Side-chain swaps in an antibody against the RimM PRC barrel

How does an antibody cover a surface where greasy and charged side chains lie close together? This site on the PRC barrel domain of Rhodococcus jostii ribosome maturation factor RimM mixes leucines and prolines with glutamates and arginines. Burying nonpolar groups is generally favorable, but a charge taken out of water needs a partner. All structures and binding effects described here are computed, and none has been measured.

Target sequence: PDEFYDHELEGLSVRLADGTEVGTVIEVLHSAAGELLSIRRAGDQSGELLVPFVAAIVTSVSVADGVALIDPPEGL

Starting antibody Fv: VH: EVQLVQSGAEVKKPGSSVKVSCKASGGNFRYFAISWVRQAPGQGLEWMGGIMVAFGIPNYAQKFQGRVTITADESTSTAYMELSSLRSEDTAVYYCARGYFYEFSAFLSWGQGTLVTVSS VL: NFMLTQPHSVSESPGKTVTISCTRSSGSTRPLDAYWYQQRPGSAPTTVIYRNNERPSGVPDRFSGSIDSSSNSASLTISGLKTEDEADYYCQSADVSHLEAVFGGGTKLTVL

This is the structural model for those sequences.
């Protein structure tokens, strides 16, 4: 992305707008198509979520606060 | 709730191409991840590739890179898979399958399958 | 890249319990997530286990899934086996670093 290095995104706490914790960014995947955040789910949930790093879905990033907010369309 | 309806069976000659459609109803198509999975006679399931519809860009299995093209049309809620340079070993049932875009390879709904027969 | 290995076939009597294994090859350090699909002859696959142990609506509770991290494997367990359970069963997992889905080779379940 034009605003952040990978290492600034890795480790961020990923949350919904209401404060619900989703997980932690563990990797930024780079493809010819763009960037995806790989997120390890919080709590007892297993698996990884792949979230496109686009403004429509990742609505804010605060490296200082260690938080990224997402607005997923459904199904988390 | 989500239904996937695929185009009908096709008979093709070696060297030609086939394009199979997969129309979705129910749910919100732009939030789907649509995958294409084929099954040759008597064989197992083989993933060919998929597309996160909202993202608009496909991923392909290495085996099919260069021969497969996967697209999605939000206006008609339809995904497509085109396989080129067909050979007899491409004879198979081709399935589309749907999950959520952030779990690219998770499949919750399956189309009925499209038999593609490649013969001279 | 990794592979998922399933037994080629399993059989068991009605009313009994069967377990189908799915072992991921070495080469991934990511947590294993497994999905299970049932395919009856002549039919499209249907999903019986989602995200390791979740059952989609309509799947009987006699179907269950589990993960054994120490053996890098997933299991599908069908209790109270019925003749209609006779089908092929496929496990599947994501290869996240390559953005691919990987299927196991499938297991034919015979109910005798």
């Amino acid at each position: 992305p034009d605003e952040f290095y990978d290492h600034e995104l890795e480790g961020l706490s990923v949350r919904l707008a209401d404060g619900t914790e989703v997980g932690t960014v563990i990797e930024v995947l780079h493809s010819a198509a763009g960037e995806l955040l790989s997120i390890r789910r919080a709590g007892d949930q297993s698996g990884e979520l792949l979230v496109p790093f686009v403004a429509a879905i990742v609505t804010s990033v605060s490296v200082a606060d260690g938080v990224a907010l997402i607005d997923p369309p459904e199904g988390l | 709730e989500v239904q996937l309806v695929q185009s009908g069976a096709e008979v093709k000659k070696p060297g030609s191409s086939v394009k199979v459609s997969c129309k979705a109803s129910g749910g919100n198509f732009r939030y789907f991840a649509i995958s294409w999975v084929r099954q040759a006679p008597g064989q197992g399931l083989e993933w060919m590739g998929g597309i996160m519809v909202a993202f608009g860009i496909p991923n392909y299995a290495q085996k099919f890179q260069g021969r497969v093209t996967i697209t999605a049309d939000e206006s008609t809620s339809t995904a497509y898979m085109e396989l080129s340079s067909l050979r007899s070993e491409d004879t198979a049932v081709y399935y589309c399958a749907r999950g959520y875009f952030y779990e690219f390879s998770a499949f919750l709904s399956w189309g009925q399958g499209t038999l593609v027969t490649v013969s001279s | 890249n990794f592979m998922l290995t399933q037994p080629h076939s399993v059989s068991e009597s009605p009313g009994k319990t069967v377990t189908i294994s799915c072992t991921r090859s070495s080469g991934s350090t990511r947590p294993l997530d497994a999905y299970w699909y049932q395919q009856r002859p002549g039919s499209a696959p249907t999903t019986v286990i989602y995200r390791n142990n979740e059952r989609p609506s309509g799947v009987p509770d006699r179907f269950s899934g589990s993960i054994d991290s120490s053996s890098n494997s997933a299991s599908l367990t069908i209790s109270g086996l019925k003749t209609e359970d006779e089908a092929d069963y496929y496990c599947q997992s994501a290869d996240v670093s390559h953005l691919e889905a990987v299927f196991g080779g499938g297991t034919k379940l015979t109910v005798l």

Numbering is sequential along each chain, not by an antibody scheme. Antibody residues are marked heavy-chain or light-chain, and unmarked residues belong to the target. Each design is made from the running best, initially the starting antibody, and compared with it. Swaps carry forward only when a design becomes the running best.

1. What does light-chain Arg30→Lys do in CDR-L1? Result: Predicted binding is essentially unchanged. The arginine forms salt bridges with Glu27 and Glu48 on the target's strands, and lysine keeps both while also resting against Glu48. Either positive side chain appears to suit this acidic pair.

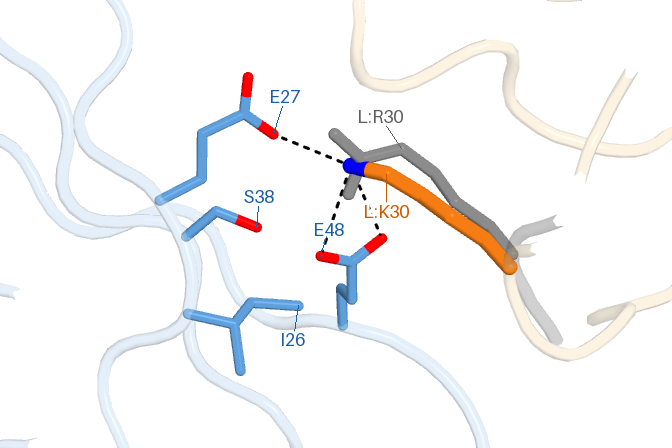
Light-chain Arg30→Lys, with the old side chain in gray, the new one in orange, and target residues including Glu27 and Glu48 in blue. Dashes in these pictures mark polar contacts in a single prediction; the text follows the consensus of the predictions, so the two can differ.

2. How does heavy-chain Tyr102→Phe fare in CDR-H3? Result: Computed binding stays about level. Removing the hydroxyl costs hydrogen bonds to the backbone of Glu74, Gly75 and Leu76. Phenylalanine keeps the main-chain hydrogen bond with Leu50 and adds packing against Leu50 and Pro73, which may offset the loss.

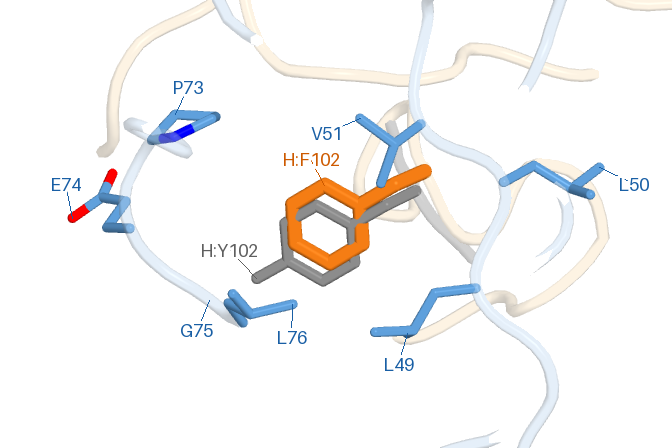
Heavy-chain Tyr102→Phe beside target Leu49, Leu50 and the loop from Pro73 to Leu76.

3. What comes of heavy-chain Phe55→Gln / heavy-chain Phe101→Ala / light-chain Arg51→Asn? Result: The predicted effect is roughly neutral. Of the nonpolar residues the two rings covered, their replacements retain only Pro52, though glutamine adds a hydrogen bond to the Glu35 backbone. Asparagine removes a positive charge near Arg41. Reduced repulsion could balance the lost packing, but the swaps cannot be judged separately.

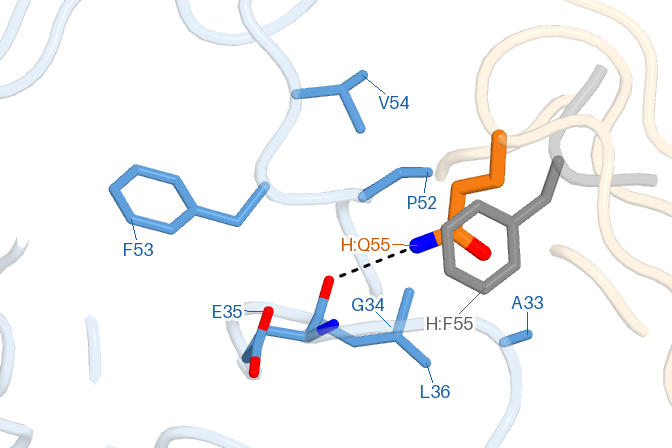
Heavy-chain Phe55→Gln with target Ala33, Glu35, Leu36 and Pro52.

4. What about heavy-chain Phe32→Lys / Phe55→Leu / Tyr100→Arg? Result: Predicted binding is much the same. Lysine gains a salt bridge with Glu74, leucine keeps Ala33 and Pro52 but loses Leu36, and arginine lies against Leu76 where tyrosine met Glu74 and Gly75. The antibody also shifts, and heavy-chain Tyr102 loses its main-chain bond with Leu50, so gains and losses may cancel.

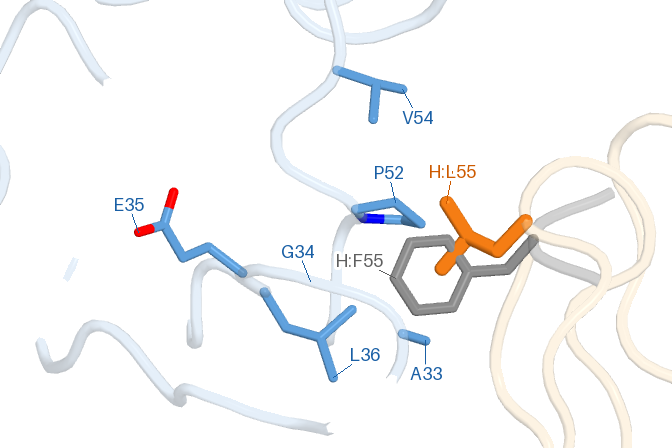
Heavy-chain Phe55→Leu with target Ala33, Leu36 and Pro52.

5. How does heavy-chain Phe55→Tyr / heavy-chain Phe101→Leu / light-chain Arg30→Gly compare? Result: It roughly matches the running best in silico. Neither leucine nor glycine holds a steady contact, so the bridges to Glu27 and Glu48 disappear. In a shifted pose, the new tyrosine takes over Pro52, Ile57 and Pro73 from heavy-chain Phe101, and heavy-chain Met52 and Ile57 reach Pro52. This repacking may compensate.

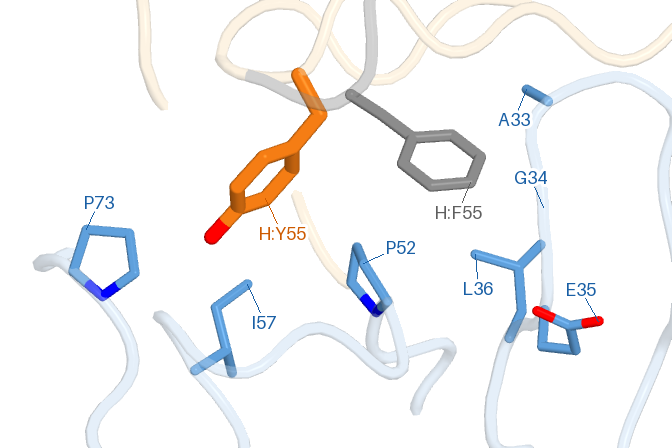
Heavy-chain Phe55→Tyr with target Pro52, Ile57 and Pro73.

6. What happens with light-chain Arg30→Asn? Result: Computed binding goes down. Asparagine touches Glu48 but, being neutral, replaces neither salt bridge. Since lysine is tolerated here, the likely cause is the loss of a positive charge on a long side chain.

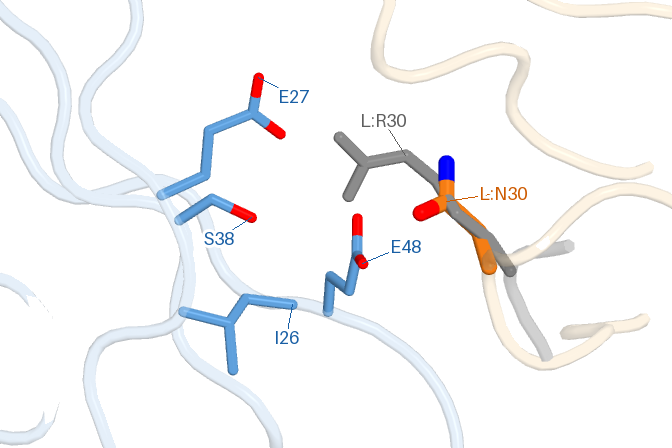
Light-chain Arg30→Asn near target Glu27, Ser38 and Glu48.

7. What does heavy-chain Met52→Phe do in CDR-H2? Result: Predicted binding is about unchanged. Methionine only grazes Leu50, whereas the ring rests on Leu36, and heavy-chain Phe101 gains Val51, Pro72 and Leu76. The added nonpolar contact brings no clear benefit.

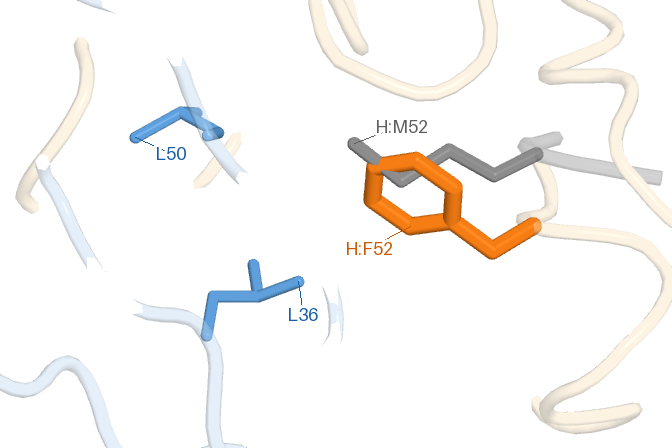
Heavy-chain Met52→Phe with target Leu36 and Leu50.

8. How does light-chain Asp33→Leu affect the complex? Result: Computed binding holds about steady. This CDR-L1 position trades a hydrogen bond to the Gly47 backbone for packing along the loop at Ser46 and Gly47. That bond appears replaceable, although heavy-chain contacts also rearrange.

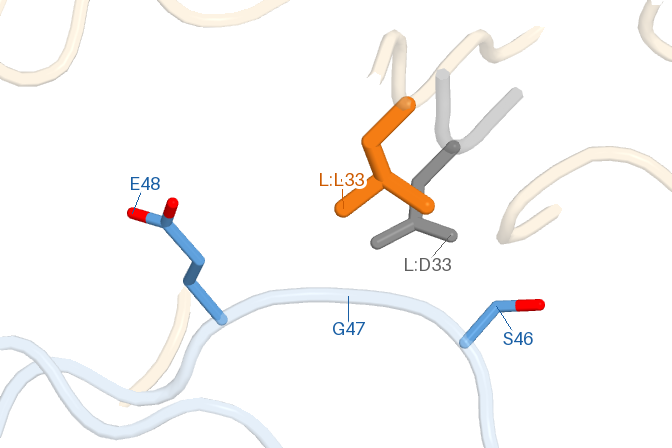
Light-chain Asp33→Leu beside target Ser46, Gly47 and Glu48.

9. What follows from light-chain Val96→Trp in CDR-L3? Result: The predicted effect is probably negative. Valine just brushes the target's strands, while tryptophan presses against Glu48 and Leu50. Heavy-chain Phe55 leaves Pro52 for Ser31 and Glu35, and heavy-chain Ile57 loses Ala33, suggesting that the bulk disturbs the fit elsewhere.

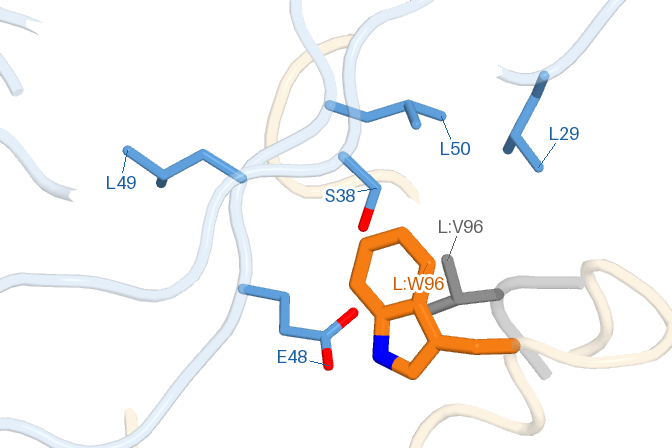
Light-chain Val96→Trp with target Leu29, Glu48 and Leu50.

10. What about heavy-chain Tyr31→Ser / heavy-chain Tyr100→Arg / light-chain Arg30→Gly? Result: The combination is predicted to destabilize the complex. It removes two rings that lay along Pro73, Glu74 and Gly75, as well as the charge paired with Glu27 and Glu48. The new complex cannot be modelled reliably, so its contacts offer no explanation and no single swap takes the blame.

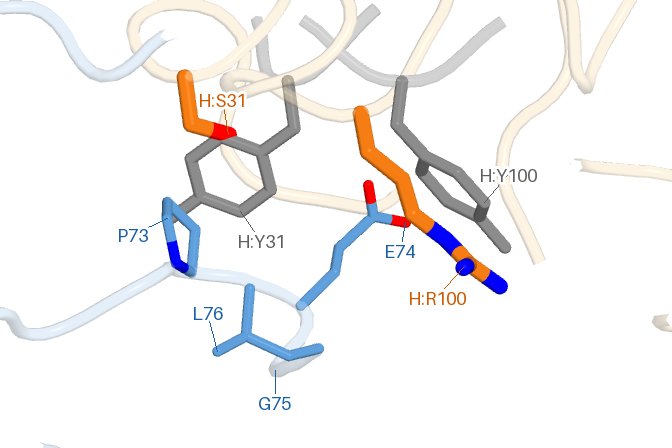
Heavy-chain Tyr31→Ser / Tyr100→Arg with the target loop from Pro73 to Leu76.

11. What does heavy-chain Tyr31→Asn do in CDR-H1? Result: Predicted binding is improved, and this design becomes the running best. Asparagine touches Pro73 as tyrosine did, so the local contact does not explain the gain. A smaller residue may let the antibody settle differently: heavy-chain Phe55 trades Leu36 for Ile57, light-chain Val96 reaches Glu48, and light-chain Leu99 reaches Leu29.

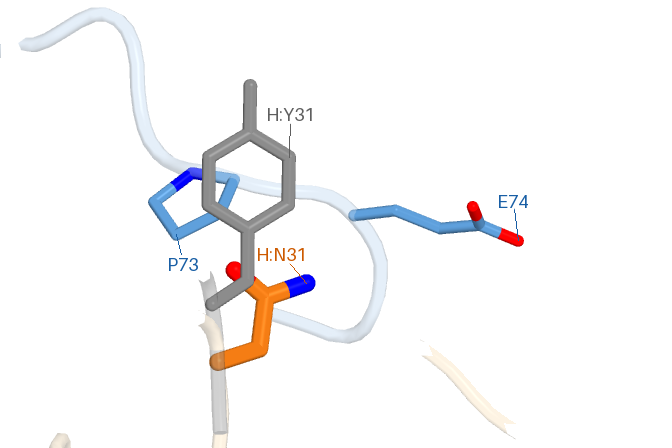
Heavy-chain Tyr31→Asn beside target Pro73 and Glu74.

12. How does light-chain Ser97→Phe fare in CDR-L3? Result: It probably underperforms in silico. Serine donates a hydrogen bond to Glu27, which phenylalanine cannot do, and the ring finds no lasting contact of its own. The salt bridge from heavy-chain Glu103 to Arg41 is also lost, possibly adding to the cost.

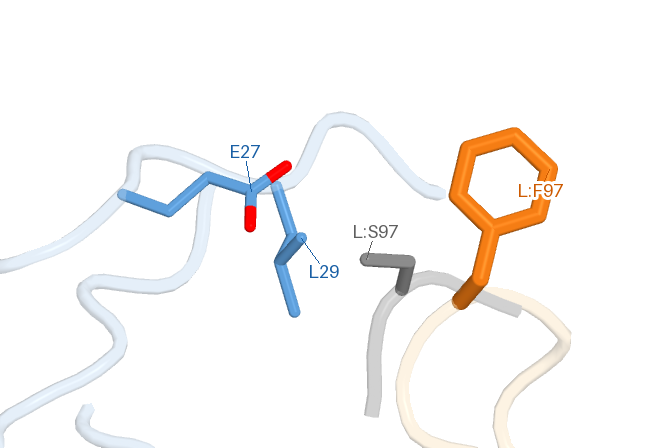
Light-chain Ser97→Phe with target Glu27 and Leu29.

13. What does light-chain Arg30→Asn do with heavy-chain Asn31 in place? Result: Predicted binding is reduced. The light-chain asparagine now hydrogen-bonds to Glu48, but both salt bridges are gone, as in design 6. A neutral hydrogen bond seems a poor substitute for charge pairing here.

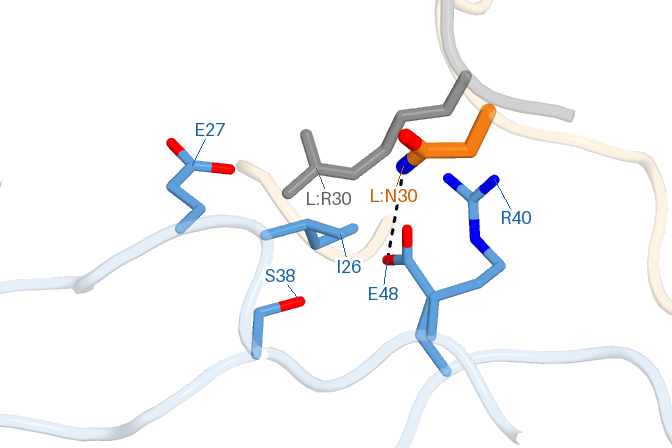
Light-chain Arg30→Asn near target Glu27, Arg40 and Glu48.

14. What happens with light-chain Arg30→Gly alone? Result: Computed binding goes down. Glycine has no side chain to offer Glu27 or Glu48, and heavy-chain Glu103 also loses its bridge to Arg41. This suggests that the accompanying swaps and shifted pose in design 5 mask a cost of glycine.

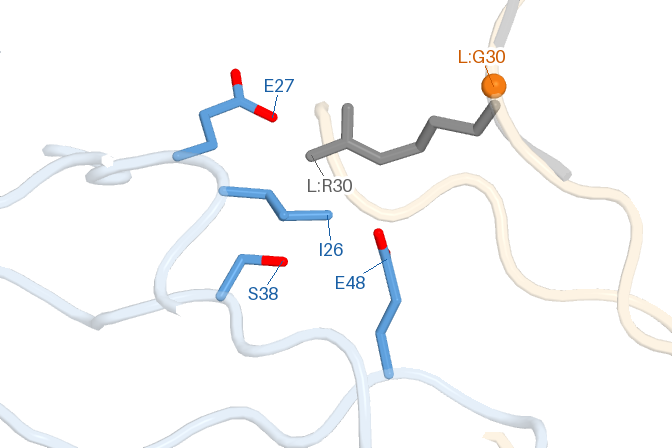
Light-chain Arg30→Gly near target Glu27, Ser38 and Glu48.

15. What comes of heavy-chain Asn31→Phe / heavy-chain Tyr102→Phe / light-chain Arg30→Gly? Result: The predicted effect is strongly negative. The swaps return a ring to the position beside Pro73, remove a hydroxyl that bonded to the Gly75 backbone, and delete the partner of Glu27 and Glu48. No dependable pose emerges. Glycine is unfavorable alone, but each swap's share of this larger drop is unknown.

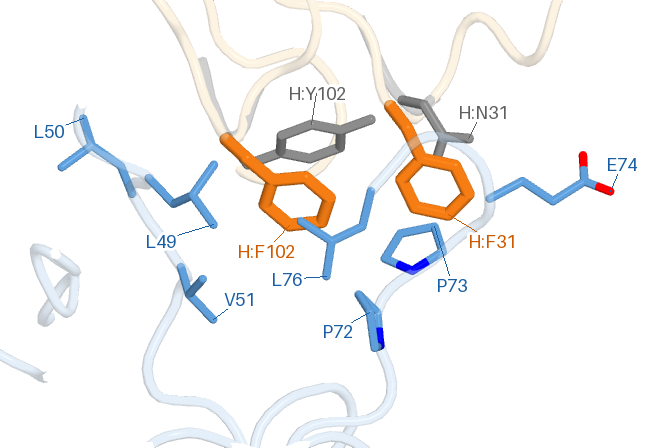
Heavy-chain Asn31→Phe / Tyr102→Phe with target Leu49, Leu50, Pro73 and Leu76.

16. How does heavy-chain Asn31→Ser compare? Result: Computed binding goes up sharply, making this the running best. Where asparagine leaned on Pro73, serine sits against Glu74 and hydrogen-bonds to it. A short hydroxyl side chain plausibly fits this acidic loop better. Repacking may contribute too, as heavy-chain Met52 gains Pro52 and heavy-chain Phe55 gains Val54 and Ala56. The same serine appears in design 10, where the other swaps may outweigh it.

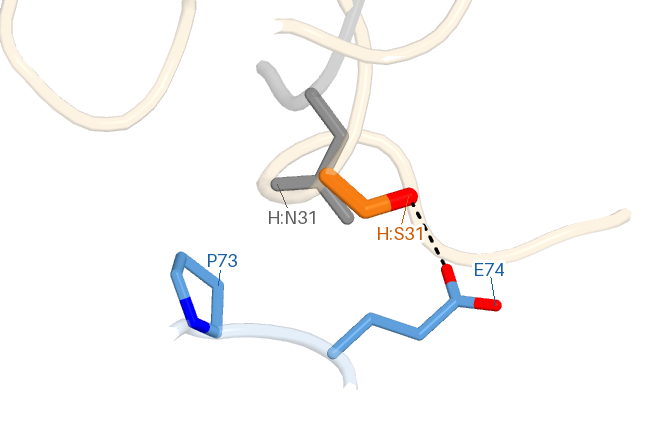
Heavy-chain Asn31→Ser beside target Pro73 and Glu74.

17. What about heavy-chain Phe101→Leu / heavy-chain Phe104→Ile / light-chain Pro31→Glu? Result: The set is predicted to stabilize the complex and becomes the running best. Leucine meets Glu74 instead of Pro52, Ile57 and Pro73, and isoleucine only skims Leu50, where the ring had packed. Glutamate forms a salt bridge with Arg40, whereas proline had no steady partner. Glu74 passes from heavy-chain Ser31 to a hydrogen bond with heavy-chain Asn28 and a salt bridge with heavy-chain Arg30. The new charge pairs may drive the gain, but no swap is isolated.

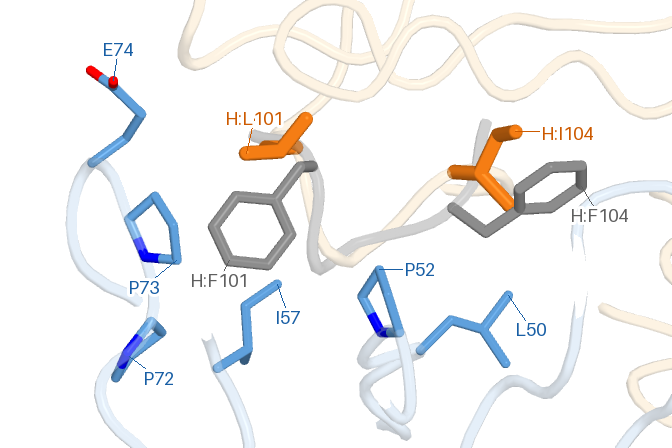
Heavy-chain Phe101→Leu / Phe104→Ile with target Leu50, Pro52, Pro73 and Glu74.

Design 17 is the overall best. It far outperforms the start in silico, with a confidently predicted interface, and carries heavy-chain Tyr31→Ser / Phe101→Leu / Phe104→Ile and light-chain Pro31→Glu.

Final antibody Fv: VH: EVQLVQSGAEVKKPGSSVKVSCKASGGNFRSFAISWVRQAPGQGLEWMGGIMVAFGIPNYAQKFQGRVTITADESTSTAYMELSSLRSEDTAVYYCARGYLYEISAFLSWGQGTLVTVSS VL: NFMLTQPHSVSESPGKTVTISCTRSSGSTRELDAYWYQQRPGSAPTTVIYRNNERPSGVPDRFSGSIDSSSNSASLTISGLKTEDEADYYCQSADVSHLEAVFGGGTKLTVL

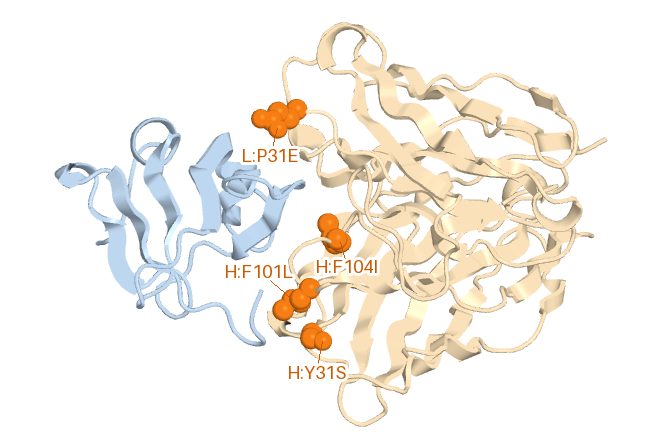
The whole final complex, with the target in pale blue, the antibody in pale orange and side chains that differ from the start as orange spheres.

What does this target want from a binder? The predictions favor a long, positive side chain, arginine or lysine, at light-chain position 30 to pair with Glu27 and Glu48. At heavy-chain position 31, beside Pro73 and Glu74, they favor a small polar residue, with serine ahead of asparagine and asparagine ahead of tyrosine. The best model also pairs light-chain Glu31 and Asp33 with Arg40, heavy-chain Glu103 with Arg41, and heavy-chain Arg30 with Glu74, though the separate worth of these bridges is unknown.

In the nonpolar part of the site, heavy-chain Tyr102 lies among Leu49, Val51, Pro72 and Leu76 and bonds to the Leu50 backbone, and phenylalanine does about as well there in the starting antibody. Heavy-chain Phe55 covers Pro52, Ile57 and Pro73, while light-chain Leu99 covers Leu29, Leu36 and Leu50. Rings at heavy-chain positions 55, 101 and 104 appear replaceable in the combinations tried.

The predictions argue against short neutral residues at light-chain position 30 and, less firmly, against bulky aromatics at light-chain positions 96 and 97, where valine and a hydrogen-bonding serine seem to fit better.